# Fitting a Helical Minibinder to a GIY-YIG Domain Protein

The binder covers a largely helical surface of a GIY-YIG domain-containing protein from Gammaproteobacteria, where aromatic and aliphatic side chains lie among charged ones. All structures and effects on binding described here are computed, and none has been tested experimentally.

Target sequence: MDYEHLQALFEKEFEEIAERFKCFNLSIEQARASNEECIWHPGVYIWVHKKDGVLRVGRSLSNSRKRALEHINADTGGQMRAYGKDETTSLYLFNVRDRDQYHWVAALEIYFENMLRPKIKAGRLG

Starting binder, 67 residues: GREYARLLRRLAELVRDLDGFPPAIRSAWRRIYDYLANVDMDDPEEAEEAAAILRSFVAYLERRRAQ

Folding the sequences together gives this model.
């Protein structure tokens, strides 16, 4: 699943609120180093690997980028550390511009988890 | 506790006319409802996060209704 296709699906499903989000397509290096506006906002994160597809979907109600990187550092699922060293791994973020709109983040995470069926399932979703 | 139950009652009131809402808001309600139905309220961290999400959605719907 590439970023442009996923973004189009998001914009179609959530048309009325899509502009409330700042969306990112990041390499591993960019995920660690970027200082772009809104990158540290609440949001949904998606780890994607070129060969293995969607690895993990999750959310943070405080900092989606930080939470996503914690999975690399903690080796979530026993695999995420290795994916974090692979240059073909990308991080997508769908962050809310308004930091207190948690409900959109929660709704979007569930939508992506169900649609994308990640290899490493989110614990809160079972 | 008491805040969570109050917020659930208020949410139920706010979504009585859900058919009048844009598709994205109805989609968000469906997802949030499923999430709330599966929260382990005995886990303090899950309960606190659920309350934050619920509070956020109720506040949004209140602001929308006031416009």
């Amino acid at each position: 699943m590439d970023y442009e296709h996923l973004q189009a699906l998001f914009e179609k499903e959530f048309e009325e609120i899509a502009e409330r989000f700042k969306c990112f397509n990041l390499s591993i290096e960019q995920a660690r180093a970027s200082n772009e506006e809104c990158i540290w906002h609440p949001g949904v994160y998606i780890w994607v690997h070129k060969k293995d597809g969607v690895l993990r979907v999750g959310r943070s109600l405080s900092n989606s980028r930080k939470r996503a990187l914690e999975h690399i550092n903690a080796d979530t699922g026993g695999q995420m550390r290795a994916y974090g060293k692979d240059e073909t791994t990308s991080l997508y973020l769908f962050n809310v511009r308004d930091r207190d709109q948690y409900h959109w983040v929660a709704a979007l995470e569930i939508y992506f988890e169900n649609m994308l069926r990640p290899k490493i399932k989110a614990g809160r979703l079972g | 506790g008491r805040e969570y139950a109050r917020l659930l009652r208020r949410l139920a009131e706010l979504v009585r006319d859900l058919d009048g809402f844009p598709p994205a808001i109805r989609s968000a309600w469906r997802r949030i409802y499923d999430y709330l139905a599966n929260v382990d309220m005995d886990d303090p961290e899950e309960a606190e996060e659920a309350a934050a999400i619920l509070r956020s959605f109720v506040a949004y719907l209140e602001r929308r209704r006031a416009q």

The surface centers on target residues Y102, H103, W104, A106, A107 and I110. Binder helix 2 reaches from this patch to the target's E13, F14 and E16, while helix 3 also meets the target's R59 and L61. Every substitution is in the binder. Each mutant is made from and compared with the baseline, the best design so far.

## Helix 3 and its neighbors on the target surface

The mutant E49R scores below the starting design. The original glutamate forms a salt bridge with target R59 and rests against target L61. The mutant has no reliable pose, but repulsion between two arginines is a plausible cause.

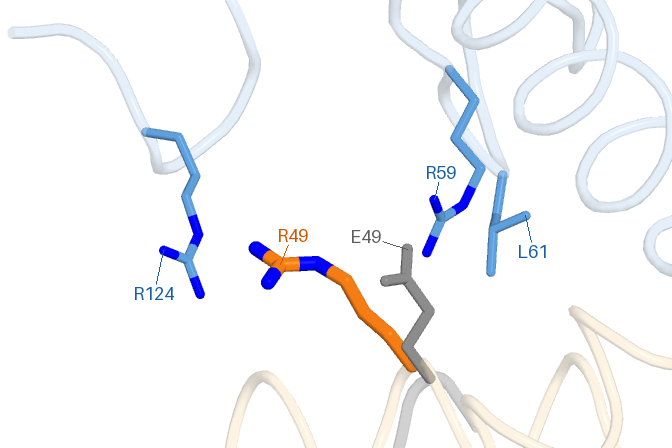
E49R near target R59, L61 and R124, with the old side chain gray, the new one orange and target residues blue. Each close-up shows one of several predicted models, with close polar atoms joined by dashes; the discussion ignores those that don't recur across predictions.

I53D is predicted to destabilize the complex. Isoleucine lies against target L61 and A106, both nonpolar. The model cannot place the mutant with confidence, possibly because burying a charge there is costly.

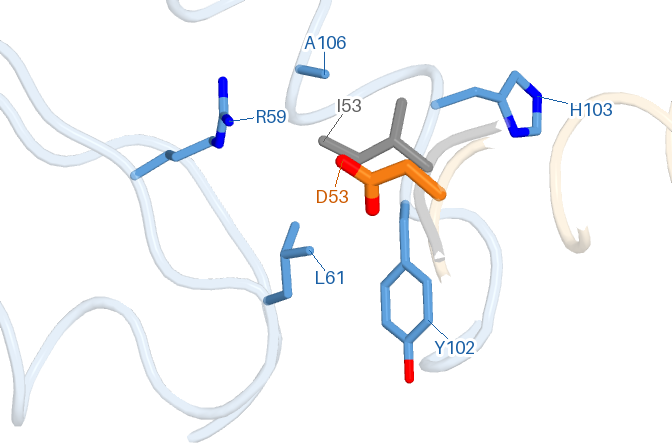
I53D laid onto the earlier pose, near target L61, Y102 and A106.

E49K is less likely to bind, by the model, and its placement is uncertain. Like arginine, lysine would confront target R59 with a like charge where glutamate offers an opposite one.

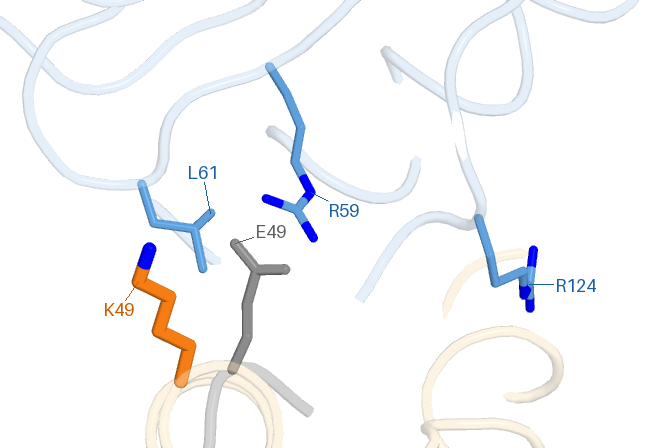
E49K beside target R59, L61 and R124.

The double mutant P23E and F57R scores far below the baseline, with no dependable pose. Binder P23 only grazes target E16, whereas binder F57 leans on target H103. Exchanging that aromatic contact for a charge may be the greater problem, but the two effects cannot be separated.

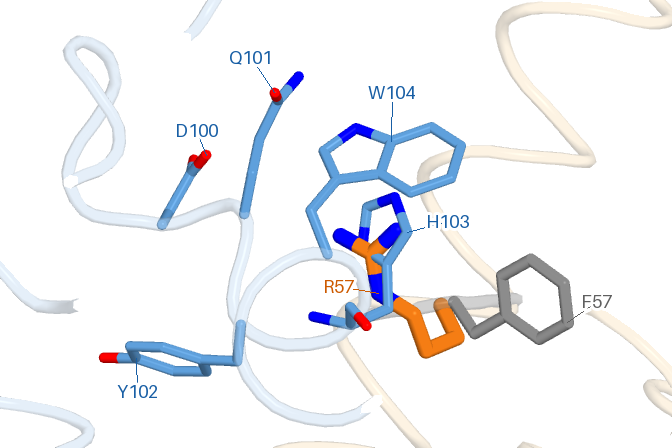
F57R laid onto the earlier pose, near target Y102, H103 and W104.

E49L makes binding less likely in the model. Leucine cannot pair with target R59 as glutamate does, yet it brings no repelling charge. Without a trustworthy pose, the cause remains open.

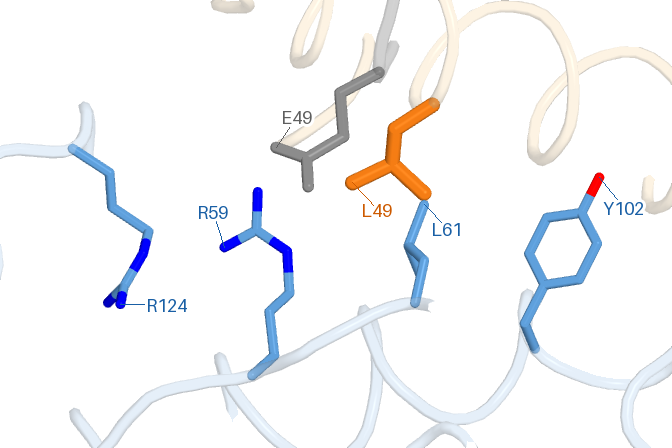
E49L among target R59, L61, Y102 and R124.

Together, P22H, R31E and S56A are predicted to destabilize the complex. In the baseline, binder P22 touches target E16, and binder R31 forms a salt bridge with target E13 while lying across target A107 and I110. Binder S56 hydrogen-bonds to target H103 and to the backbone of target D100 and Y102. Charge reversal and loss of the hydroxyl could both matter, although the mutant's pose is unresolved.

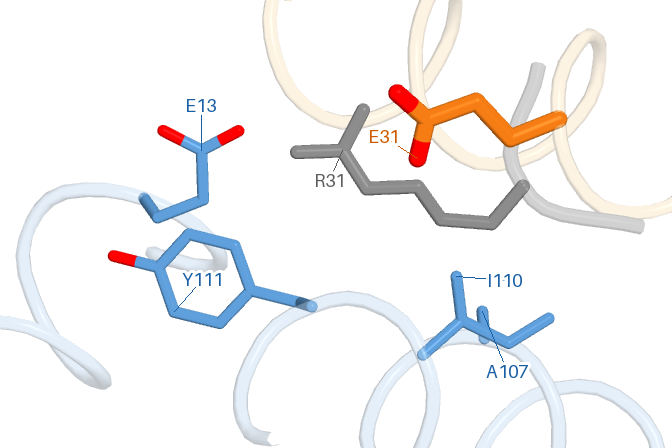
R31E laid onto the earlier pose, near target E13, A107 and I110.

S56Y scores below the baseline and cannot be positioned reliably. Tyrosine keeps a hydroxyl, but its ring probably cannot fit where serine approaches the target backbone. The starting design remains the baseline.

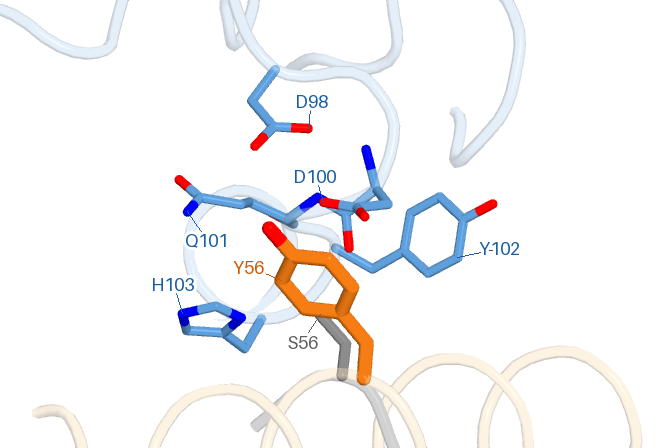
S56Y laid onto the earlier pose, near target D100, Y102 and H103.

## Helix 1, away from the contact face

A12G scores far above the starting design and becomes the baseline. Neither alanine nor glycine makes steady contact with the target, yet the interface shifts. Binder A24, I25 and A28 gain contacts with target Y111, F14 and I110, respectively. Binder P22 leaves target E16, and A24 loses both its contact with target F14 and its backbone hydrogen bond to E16. Glycine may let the helices settle differently, but the contacts do not explain so large a gain.

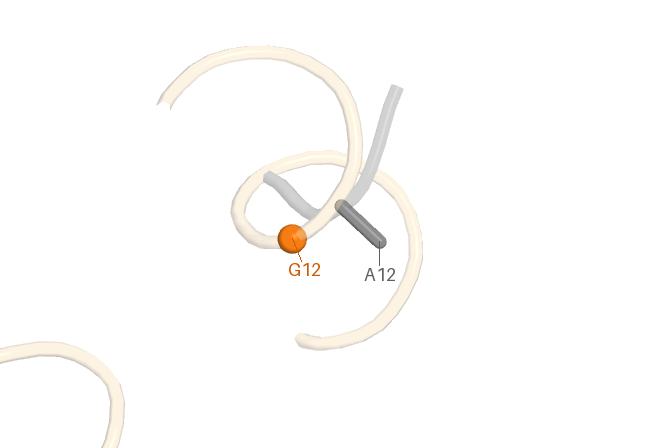
A12G with the old binder laid onto the new pose and no target residue close enough to draw.

## Helix 2 and the central hydrophobic patch

A28L is predicted to destabilize the complex greatly. Alanine touches target I110, while leucine also reaches target F14, A107 and Y111. Elsewhere, binder Y35 gains a hydrogen bond to target R59, but binder A24 and I32 lose hold of target Y111 and A106, respectively. The larger side chain may wedge the surfaces apart, so more contacts at one position need not mean a better fit.

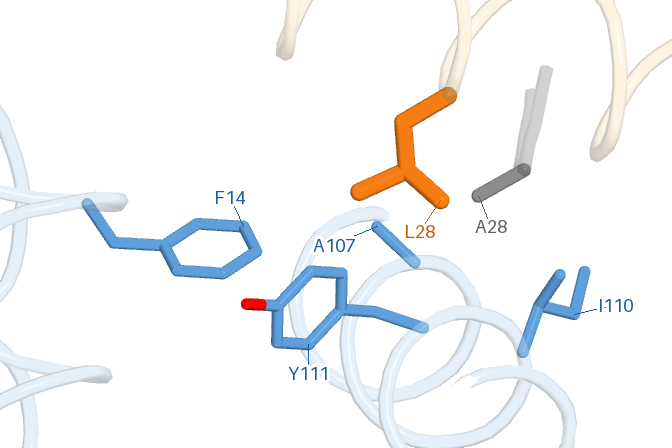
A28L against target F14, A107, I110 and Y111.

R31Q is more likely to bind, by the model, and is carried forward. In the baseline it replaces, arginine rests on target I110 and hydrogen-bonds to target N114, without its original salt bridge. Glutamine lies against target A107, I110 and Y111. A less bulky side chain may suit this mostly nonpolar surface.

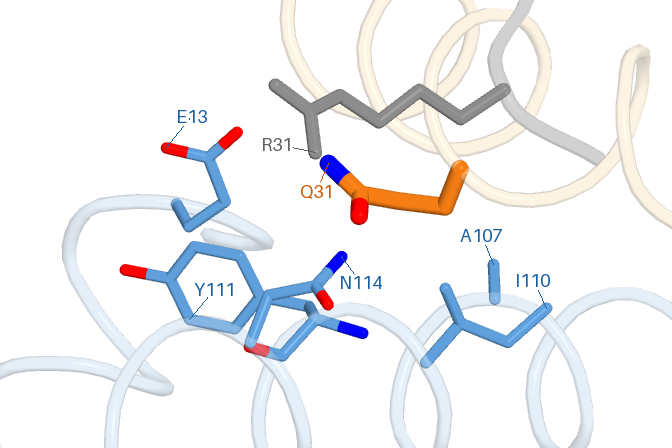
R31Q with the old binder laid onto the new pose, near target A107, I110, Y111 and N114.

With A24W, the design scores far below the baseline. In the current baseline, alanine again touches target F14 and E16 and makes a backbone hydrogen bond to E16. Tryptophan keeps F14 but trades E16 for target I17 and W104. Its bulk probably prevents the close approach of this end of the helix.

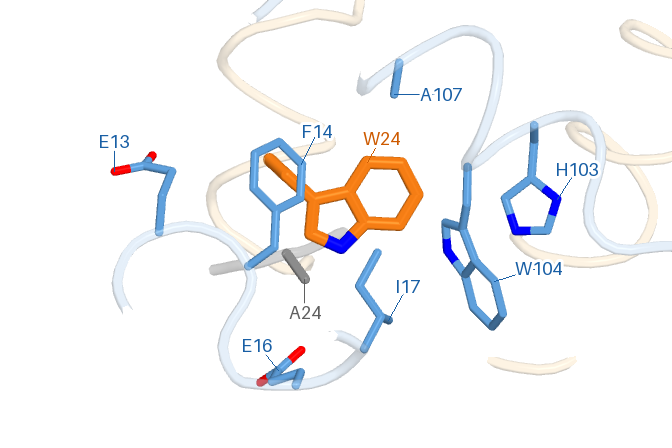
A24W near target F14, E16, I17 and W104.

The combination of W29L, A37R and A52M is predicted to stabilize the complex, and all three enter the baseline. Binder L29 meets target W104, where tryptophan has no steady target contact, and binder I25 also gains W104. On helix 3, M52 keeps alanine's contact with target Y102 and extends to target L61. Position 37 has no lasting contact before or after. Better nonpolar packing is a reasonable explanation, though no single substitution can take the credit.

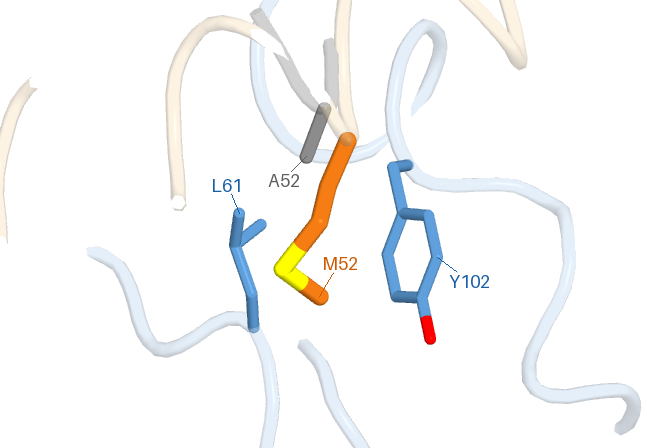
A52M beside target L61 and Y102.

Q31K with I32L scores above the baseline, and the pair is kept. Glutamine, which by this stage touches target I110 and hydrogen-bonds to target N114, gives way to a lysine that retains only I110. Leucine preserves isoleucine's contacts with target A106 and A107 and adds target H103 and I110. Broader packing may outweigh the lost hydrogen bond, but neither substitution is tested alone.

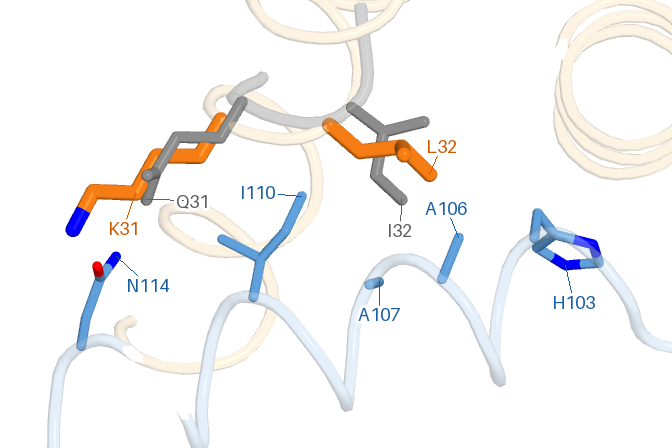
I32L and Q31K near target H103, A106, A107, I110 and N114.

## The arginine-bearing edge and the helix 3 face

The mutant carrying Y35W and E49A scores about level with the baseline, which is retained. The ring at binder position 35 moves from target R124 to L125, while binder E46 picks up R124. Alanine gives up the salt bridge and only brushes target R59 and L61. The bridge therefore seems dispensable here, unless the other changes compensate.

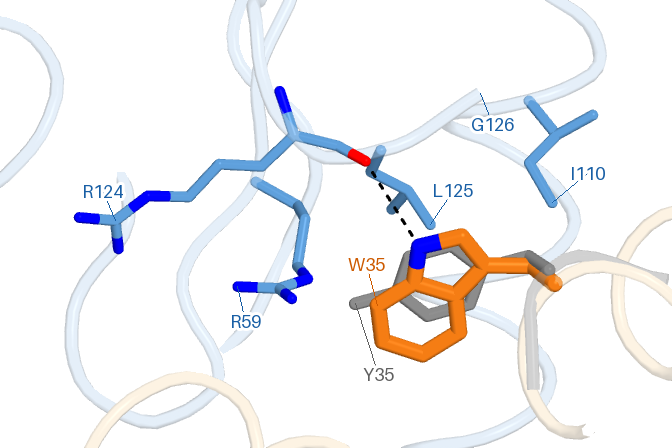
Y35W near target R59, I110, R124 and L125.

Y35F leaves predicted stability essentially unchanged and is not adopted. Phenylalanine also exchanges target R124 for L125, suggesting that the tyrosine hydroxyl contributes little.

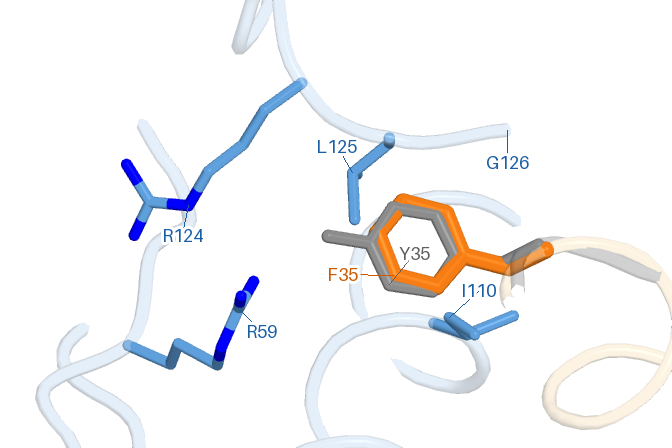
Y35F near target R59, I110, R124 and L125.

F57N is far less likely to bind, by the model. Asparagine still touches target H103 and even hydrogen-bonds to its backbone, and binder Y35 gains a hydrogen bond to target R59. However, binder L32 loses its contact with H103, and binder S56 loses its hydrogen bond to that residue. The phenyl ring appears to support a cluster of interactions that a small polar group cannot maintain.

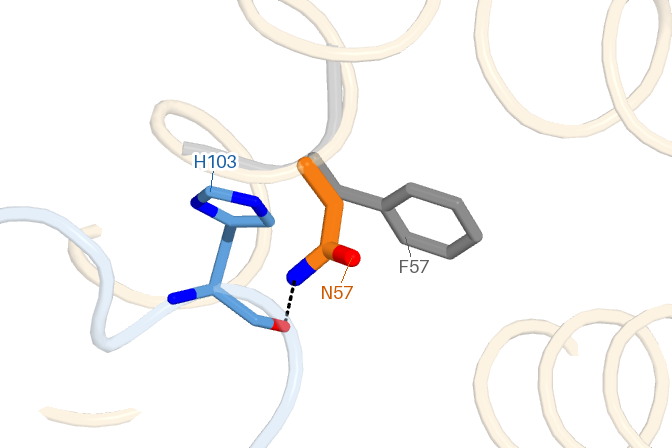
F57N beside target H103.

M52L scores about the same as the baseline, so methionine stays. Both side chains lie against target L61 and Y102, and either seems to supply enough nonpolar surface.

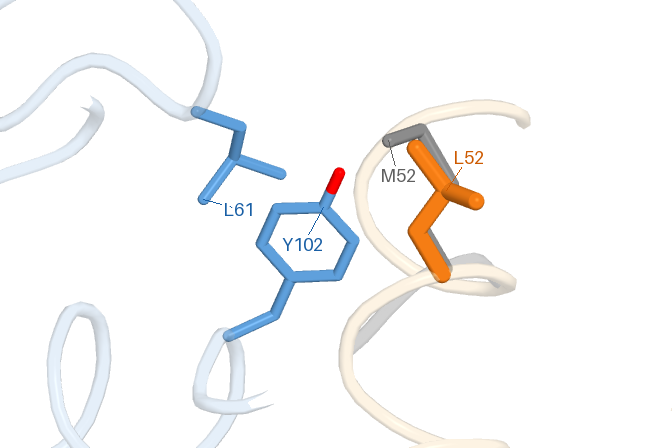
M52L beside target L61 and Y102.

By the model, E49Q is about as likely to bind as the baseline, and glutamate is retained. Glutamine keeps the contact with target L61 and replaces the salt bridge to target R59 with a hydrogen bond. A negative charge thus appears unnecessary in this background. The earlier losses at this position arise in the starting design, which may be less tolerant.

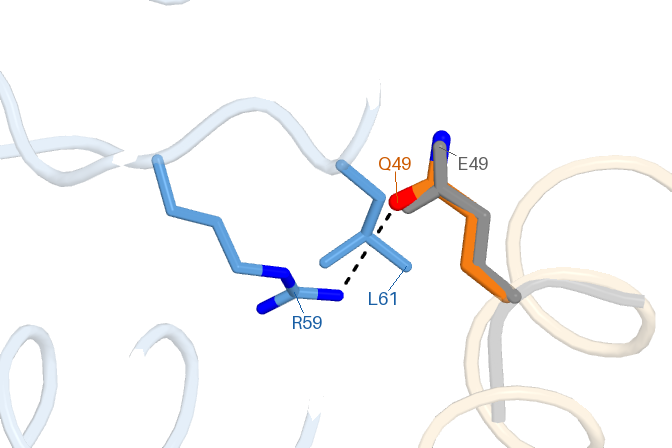
E49Q beside target R59 and L61.

## The whole interface

The best design carries A12G, W29L, R31K, I32L, A37R and A52M. It scores far above the start, and its interface is predicted with confidence.

Final sequence: GREYARLLRRLGELVRDLDGFPPAIRSALRKLYDYLRNVDMDDPEEAEEAAMILRSFVAYLERRRAQ

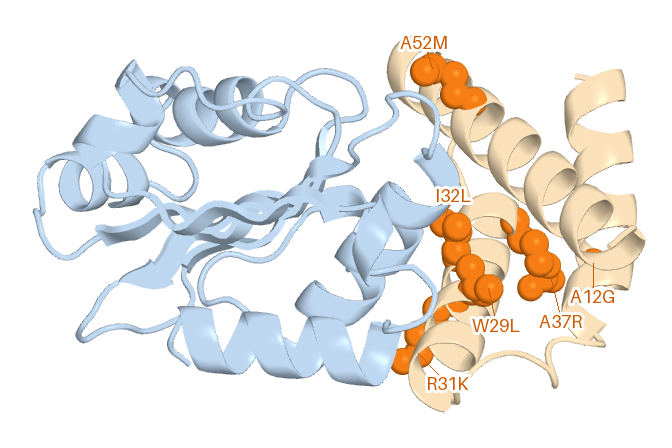
The final complex, with the target pale blue, the binder pale orange and side chains that differ from the start as orange spheres.

The predictions favor a binder that covers the target's central patch with nonpolar side chains. On helix 2, I25 and L29 meet target W104, while L32 spans target H103, A106, A107 and I110. On helix 3, I53 and either methionine or leucine at 52 cover target L61. The aromatic F57 and Y60 join the small, hydrogen-bonding S56 around target H103.

The edges appear more permissive. Binder position 35 accepts tyrosine or phenylalanine, and 49 accepts glutamate or glutamine. Position 31 does well with glutamine, or with lysine alongside L32. Binder R64 forms a salt bridge with target E16, although no mutant tests its value. Away from the interface, glycine is favored at binder position 12 for reasons that remain unclear.

The predictions argue against bulky replacements for binder A24, A28 and S56, against aspartate at 53 or a polar residue at 57, and, at least in the starting design, against a positive charge or leucine at 49.